The target is a putative restriction endonuclease domain-containing protein from the bacterium Nocardia cyriacigeorgica, and the chain used here may be only one domain of it.

Target sequence: MELACLLRDALKAAGRSDLRVLPAVAVRINTAFRTGVIPDIVVVDTDINQTSFAPENVVLAVEIWSPGNTREERDTKIAGYASARVPYLWVVEMPTGKPVTFSGYAMGEHGYRQEVRAAAGETVKAPAPVPIVVNTAELR

The binder is a 92-residue helical minibinder. It sits on a mixed surface of the target, made of helix ends, strands and the loops between them. Some of that surface is greasy (A26, V37, I38, I48), some is charged (E2, R8, R34, E73, K77), and some is exposed backbone that can still form hydrogen bonds. The binder meets it mainly with its third and fourth helices and the loop that joins them.

Starting binder sequence: DEAIRYLKSLVDNGDLSNEELTELYKIALELAGKYIKAGDLEKAFKALEIAAKLLAKAFKNSSGFFNWEGWEDYESFSKESQKYLQKIYDKQ

Every structure and every change in binding described here is the output of a computational model; none of it has been observed in an experiment. Each variant is made from the best design so far and replaces it only if it is predicted to bind better.

The first variant is F to V at position 66, in the loop between the binder's helices 3 and 4. F66 packs on the target's A26, G36, V37 and I38, and its backbone pairs with that of G36. Note: this replacement is expected to strengthen the complex with the target, so V66 is carried forward. V66 keeps the backbone pairing and the packing on I38 but gives up the other side-chain contacts. The contacts therefore don't explain the gain, though V66 is still a greasy residue on a greasy patch.

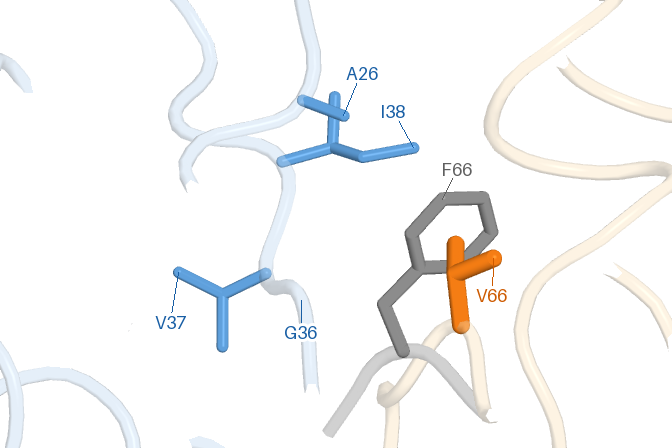
F66V in the binder, with the old side chain in gray, the new one in orange and the target's A26, G36, V37 and I38 in blue. The close-ups each come from a single predicted structure, whose polar contacts are dashed; the discussion ignores those that don't recur across predictions.

The next variant has two replacements in the binder's helix 4, E to K at position 75 and S to E at position 78. E75 hydrogen-bonds to the target's T51 and packs on it, and S78 packs on the same threonine. The predicted affinity of the double variant, set against the best design so far, comes out behind, and neither change is kept. K75 hardly reaches T51, while E78 still packs there. The two changes arrive together, so the loss can't be assigned to either.

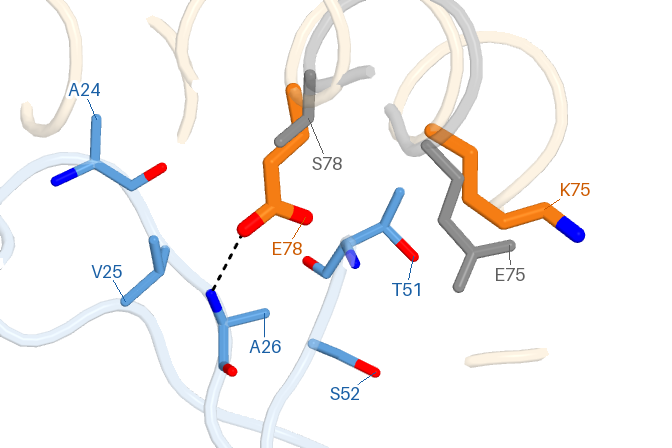
E75K and S78E in the binder, near the target's A24, V25, A26, T51 and S52.

Now F to Y at position 45, in helix 3, is paired with Y to R at position 89, near the end of helix 4. F45 packs on the target's A4, R8, V21 and P23. Y89 packs on R20 and I48, and its side chain hydrogen-bonds to the backbone of V21. The resulting binder is predicted to be a much looser binder of the target than the best design so far, which stays as it was. Y45 keeps most of its neighbors but loses V21. R89 loses the hydrogen bond and sits close to R20, where two positive charges probably repel, though the pair doesn't show how much each change costs.

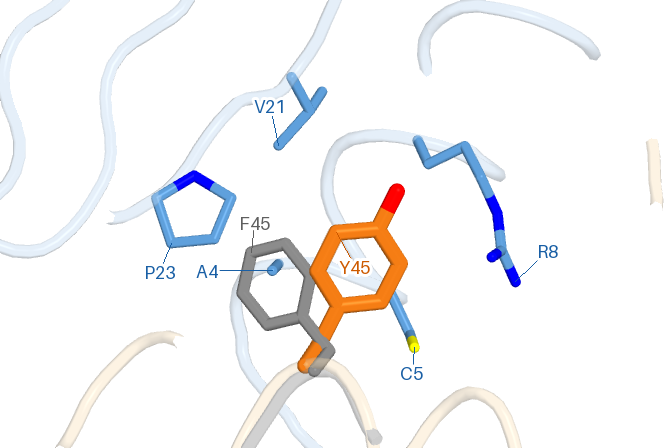
F45Y in the binder, with the old binder laid onto the new pose, near the target's A4, C5, R8, V21 and P23.

Two replacements in the loop between helices 3 and 4 follow: K to E at position 60 and G to S at position 64. K60 forms a salt bridge with the target's E73, and G64 only grazes E73 and K77. For this variant, the interface with the target is predicted to bind worse, and both changes are dropped. E60 switches its salt bridge to K77 and hydrogen-bonds to the backbone of I38, while S64 packs on K77. On paper these contacts look at least as good as the old ones, so they don't explain the loss.

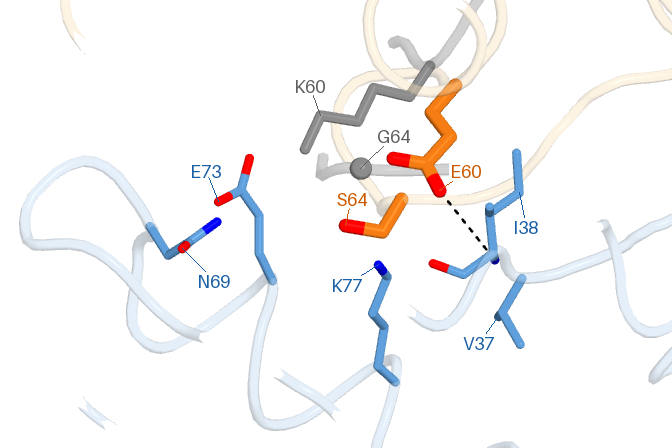
K60E and G64S in the binder, near the target's V37, I38, N69, E73 and K77.

The next variant is A to P at position 56, within the binder's helix 3, where A56 packs on the target's I38. The change seems to hurt, according to the model, and A56 stays. P56 still packs on I38, so the likelier problem is in the binder itself: proline fits poorly inside a helix.

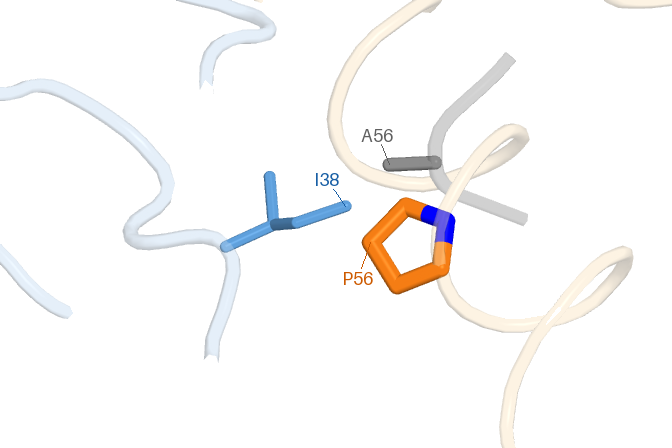
A56P in the binder, near the target's I38.

K to L at position 91, close to the binder's C-terminus, changes a residue with no steady contact to the target. Summary for K91L: a predicted improvement, and L91 is carried forward. L91 makes no steady contact either. Its neighbor Q92 now packs on the target's K12, but that is thin evidence, and the cause of the gain stays open.

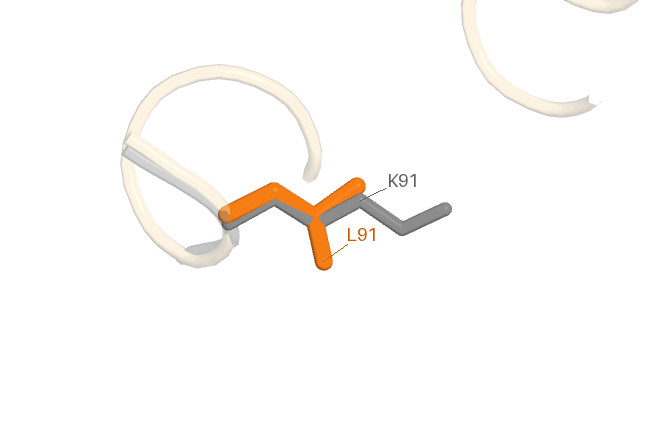
K91L in the binder, with no target residue close enough to be drawn.

Position 89 comes up again, this time as Y to Q. Y89 still packs on the target's R20 and I48 and hydrogen-bonds to the backbone of V21. Note: this replacement is expected to weaken the complex with the target, and Y89 stays. Q89 holds on to I48 only, and the whole binder shifts on the surface. Glutamine is polar but has no aromatic ring, and the loss probably reflects the missing packing and hydrogen bond together.

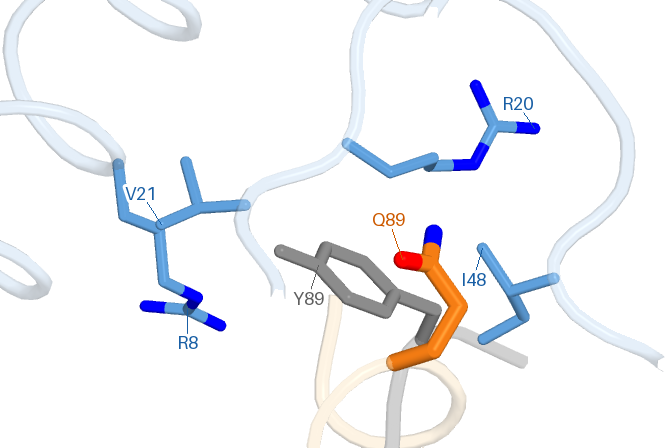
Y89Q in the binder, near the target's R8, R20, V21 and I48.

Y to N at position 74, in helix 4, replaces a tyrosine that packs on the target's A26 and hydrogen-bonds to its backbone. The predicted affinity of the Y74N variant, set against the best design so far, comes out far behind, and Y74 stays. N74 scarcely meets A26 and I38, and the pose shifts. The short, polar side chain probably can't replace the large aromatic one.

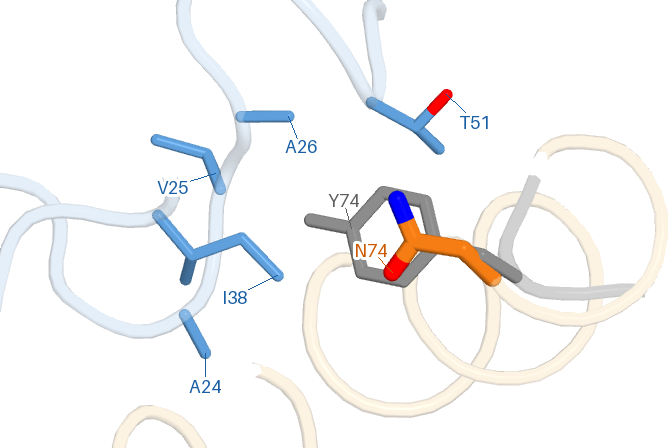
Y74N in the binder, near the target's A24, V25, A26, I38 and T51.

Two helix 3 replacements are tried together, F to L at position 45 and E to R at position 49. F45 packs on the target's A4 and R8. E49 packs on P23 and lies near E2, which is also negative. The result is predicted to be a looser binder of the target than the best design so far, and neither change is kept. R49 gains a salt bridge with E2 and packs on D40, I41 and I64, while L45 packs on A4 and C5 but no longer on R8. The pose shifts as well. The new salt bridge evidently doesn't make up for the rest, and the pair hides which change matters more.

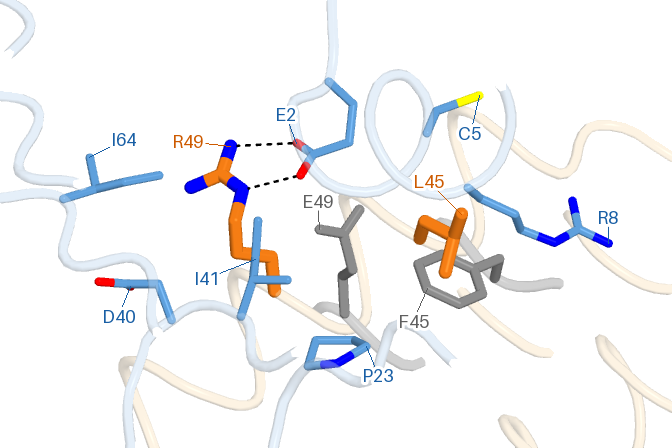
F45L and E49R in the binder, near the target's E2, C5, R8, P23, D40, I41 and I64.

Next, Y89 becomes I, which tests a greasy side chain in place of the tyrosine that touches the target's R20 and I48 and hydrogen-bonds to V21's backbone. For the Y89I variant, the interface with the target is predicted to bind worse, and Y89 stays again. I89 packs on R20 and L22 but leaves I48, and the pose shifts. Isoleucine's side chain can't form a hydrogen bond, which probably accounts for part of the loss.

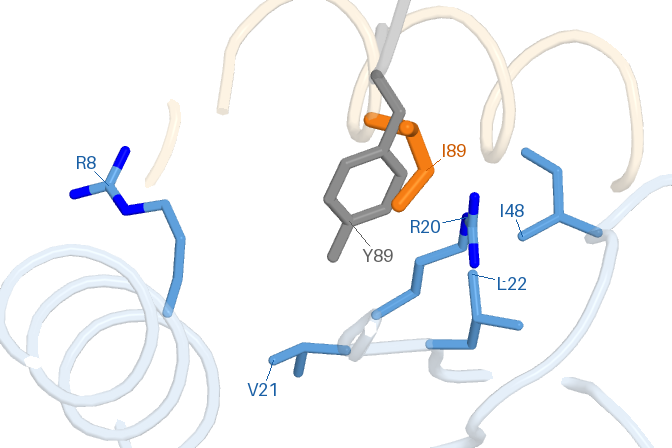
Y89I in the binder, near the target's R8, R20, V21, L22 and I48.

K to V at position 60 is combined with K to L at position 79, in helix 4. K60 forms a salt bridge with the target's E73 but lies near the positive K77, and K79 packs on T51. Together the changes seem to do nothing much in the model, and the lysines stay. V60 packs on I38 instead, and L79 still packs on T51. Greasy contact may be making up for the lost salt bridge.

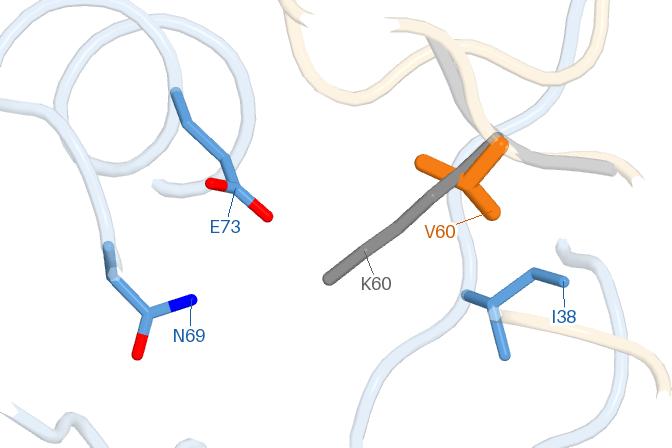
K60V in the binder, near the target's I38, N69 and E73.

Position 60 now goes from K to E, together with S to I at position 78. K60 has the same salt bridge with the target's E73, and S78 packs on T51 and hydrogen-bonds to its backbone. Summary for the pair: a predicted improvement, and both E60 and I78 are carried forward. E60 forms a salt bridge with K77 and packs on I38, though it sits near the negative E73. I78 gives up the hydrogen bond but still packs on T51. Opposite charges at K77 and a greasier residue at T51 may both help; the pair can't say which does more.

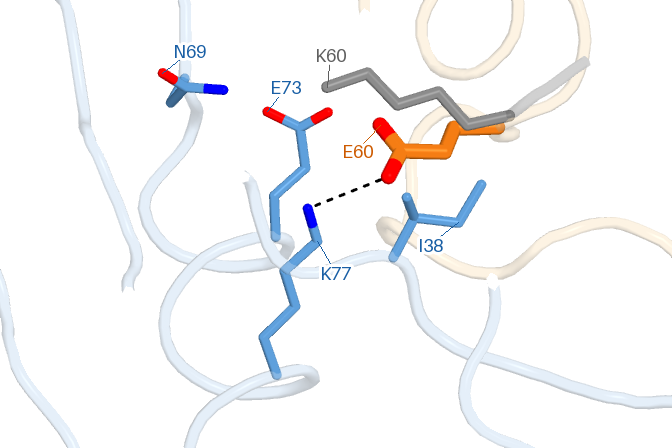
K60E in the binder, near the target's I38, N69, E73 and K77.

The following variant joins E to N at position 42, in helix 3, with S to G at position 63, in the loop. E42 forms a salt bridge with the target's R8. S63 hydrogen-bonds to E72 and packs on it, and its backbone hydrogen-bonds to T76. Note: the pair is expected to weaken the complex with the target, and neither change is kept. N42 still hydrogen-bonds to R8 but carries no charge, and G63, with no side chain, only brushes E73 and T76. Either loss could matter.

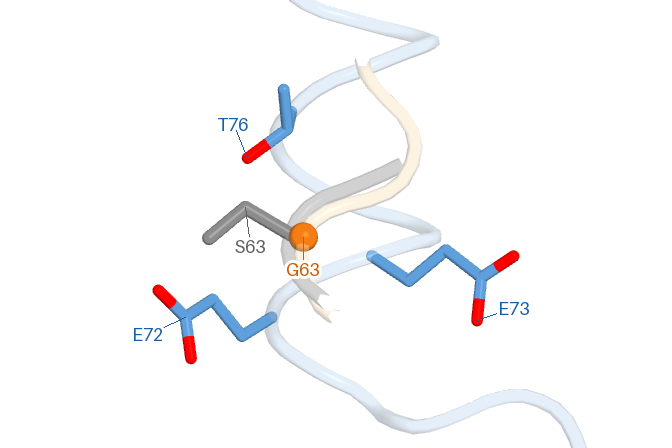
S63G in the binder, near the target's E72, E73 and T76.

L to V at position 85, in helix 4, trims a side chain that packs on the target's L22, P23 and I48. The predicted affinity of the L85V variant, set against the best design so far, comes out far behind, and L85 stays. V85 keeps L22 and P23 but loses I48, probably because it is smaller.

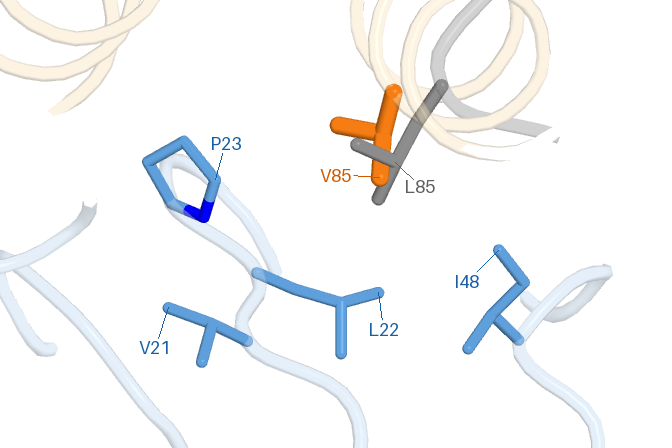
L85V in the binder, near the target's V21, L22, P23 and I48.

G to E at position 33 falls in the binder's helix 2, where G33 has no steady contact with the target. The resulting binder is predicted to be about as tight a binder of the target as the best design so far, and G33 is kept. E33 doesn't reach the target either, which fits the lack of effect.

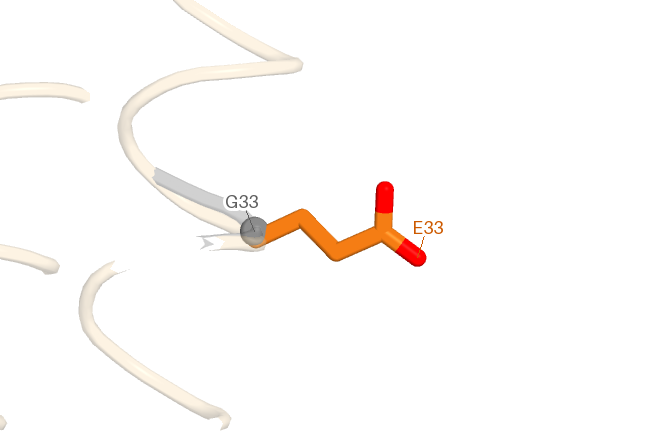
G33E in the binder, with no target residue close enough to be drawn.

Q to L at position 82, in helix 4, replaces a side chain that hydrogen-bonds to the target's backbone at I48 and Q50. For the Q82L variant, the interface with the target is predicted to bind much worse, and Q82 stays. L82 packs on T51 instead. Its side chain can't form hydrogen bonds, so that stretch of backbone probably loses its partner.

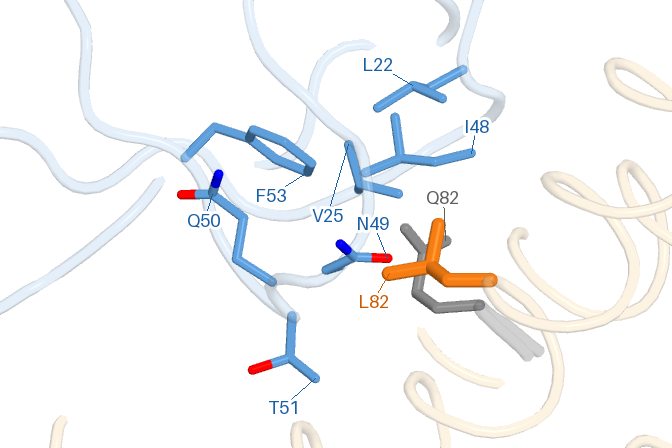
Q82L in the binder, near the target's L22, V25, I48, N49, Q50, T51 and F53.

E to F at position 49 puts a large ring where E49 packs on the target's P23. The change seems to hurt in the model, and E49 stays. F49 touches more of the target (A4, P23 and I41), but the neighboring F45 loses P23. The extra bulk may be crowding a contact that was already good.

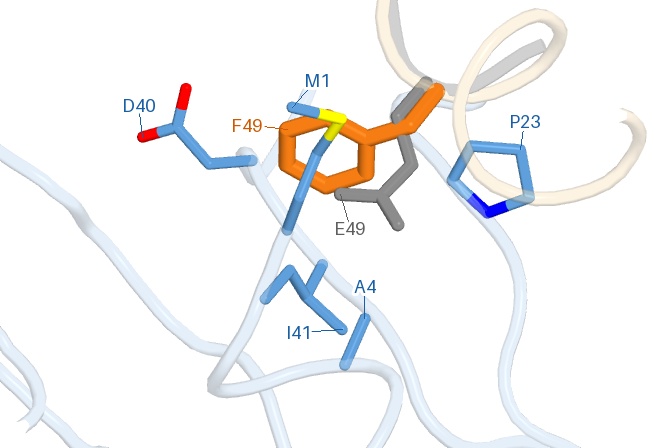
E49F in the binder, near the target's M1, A4, P23, D40 and I41.

E to K at position 75 returns, this time alone. E75 now forms a salt bridge with the target's R34, and it also hydrogen-bonds to T51 and packs on it. Summary for E75K: about neutral, by prediction, and E75 is kept. K75 only packs on T51. The polar contacts it loses look valuable, yet the model registers little cost, and the contacts don't say why.

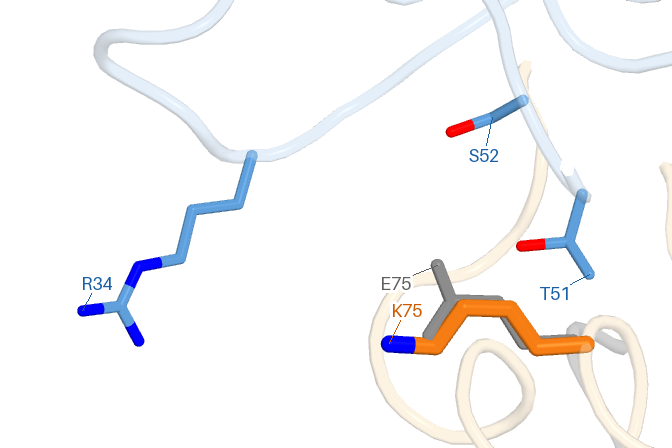
E75K in the binder, near the target's R34, T51 and S52.

G to R at position 64, in the loop, replaces a glycine that only grazes the target's G36, V37, E73 and K77. Note: this replacement is expected to weaken the complex with the target, and G64 stays. R64 forms a salt bridge with E72 and packs on T76, but the neighboring S63 loses its own contacts with E72. The large side chain may simply be displacing a partner that was already in place.

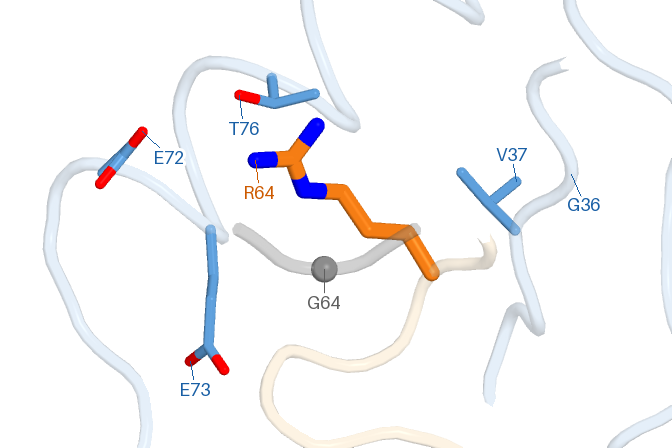
G64R in the binder, near the target's G36, V37, E72, E73 and T76.

The best design overall carries V66, L91, E60 and I78, and it is predicted to bind far better than the starting binder.

Final binder sequence: DEAIRYLKSLVDNGDLSNEELTELYKIALELAGKYIKAGDLEKAFKALEIAAKLLAKAFENSSGFVNWEGWEDYESFIKESQKYLQKIYDLQ

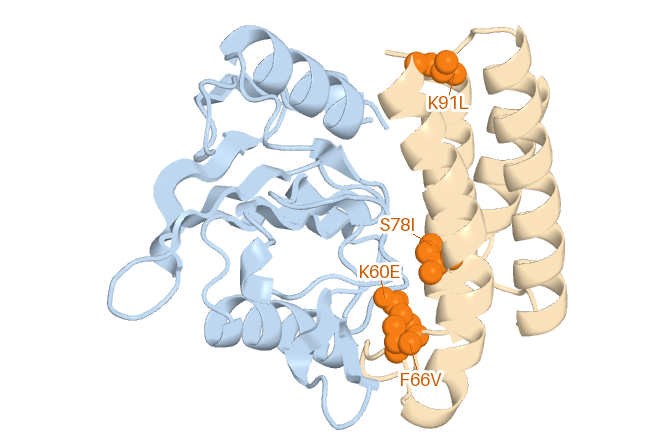
The whole final complex, with the target in pale blue, the binder in pale orange and the side chains that differ from the start as orange spheres.

What the predictions favor for this target is a helix 4 that pairs greasy packing with hydrogen bonds to exposed backbone. Position 89 wants a tyrosine, which packs on the target's R20 and I48 and hydrogen-bonds to V21; R, Q and I all do worse there, although R came with a second change. Position 74 also wants its tyrosine, against A26. Position 82 wants glutamine for the backbone of I48 and Q50, and position 85 wants the full size of leucine.

On helix 3, F45 looks worth keeping against A4, R8 and P23, but both of its replacements came with others. Position 49 is better left as glutamate than filled with a large ring, and position 56 should not be proline. In the loop, a small greasy valine suits position 66, and glycine is the safer choice at 64. Position 60 is more forgiving: glutamate appears in one better pair and one worse one. Isoleucine at 78 is promising but was tested only alongside E60.

The broader caution is that a new salt bridge or a longer list of contacts is no guarantee of a gain. R64 and F49 both add contacts and are still predicted to bind worse, perhaps because they disturb good neighbors. The benefit of L91, which touches nothing on the target, remains unexplained.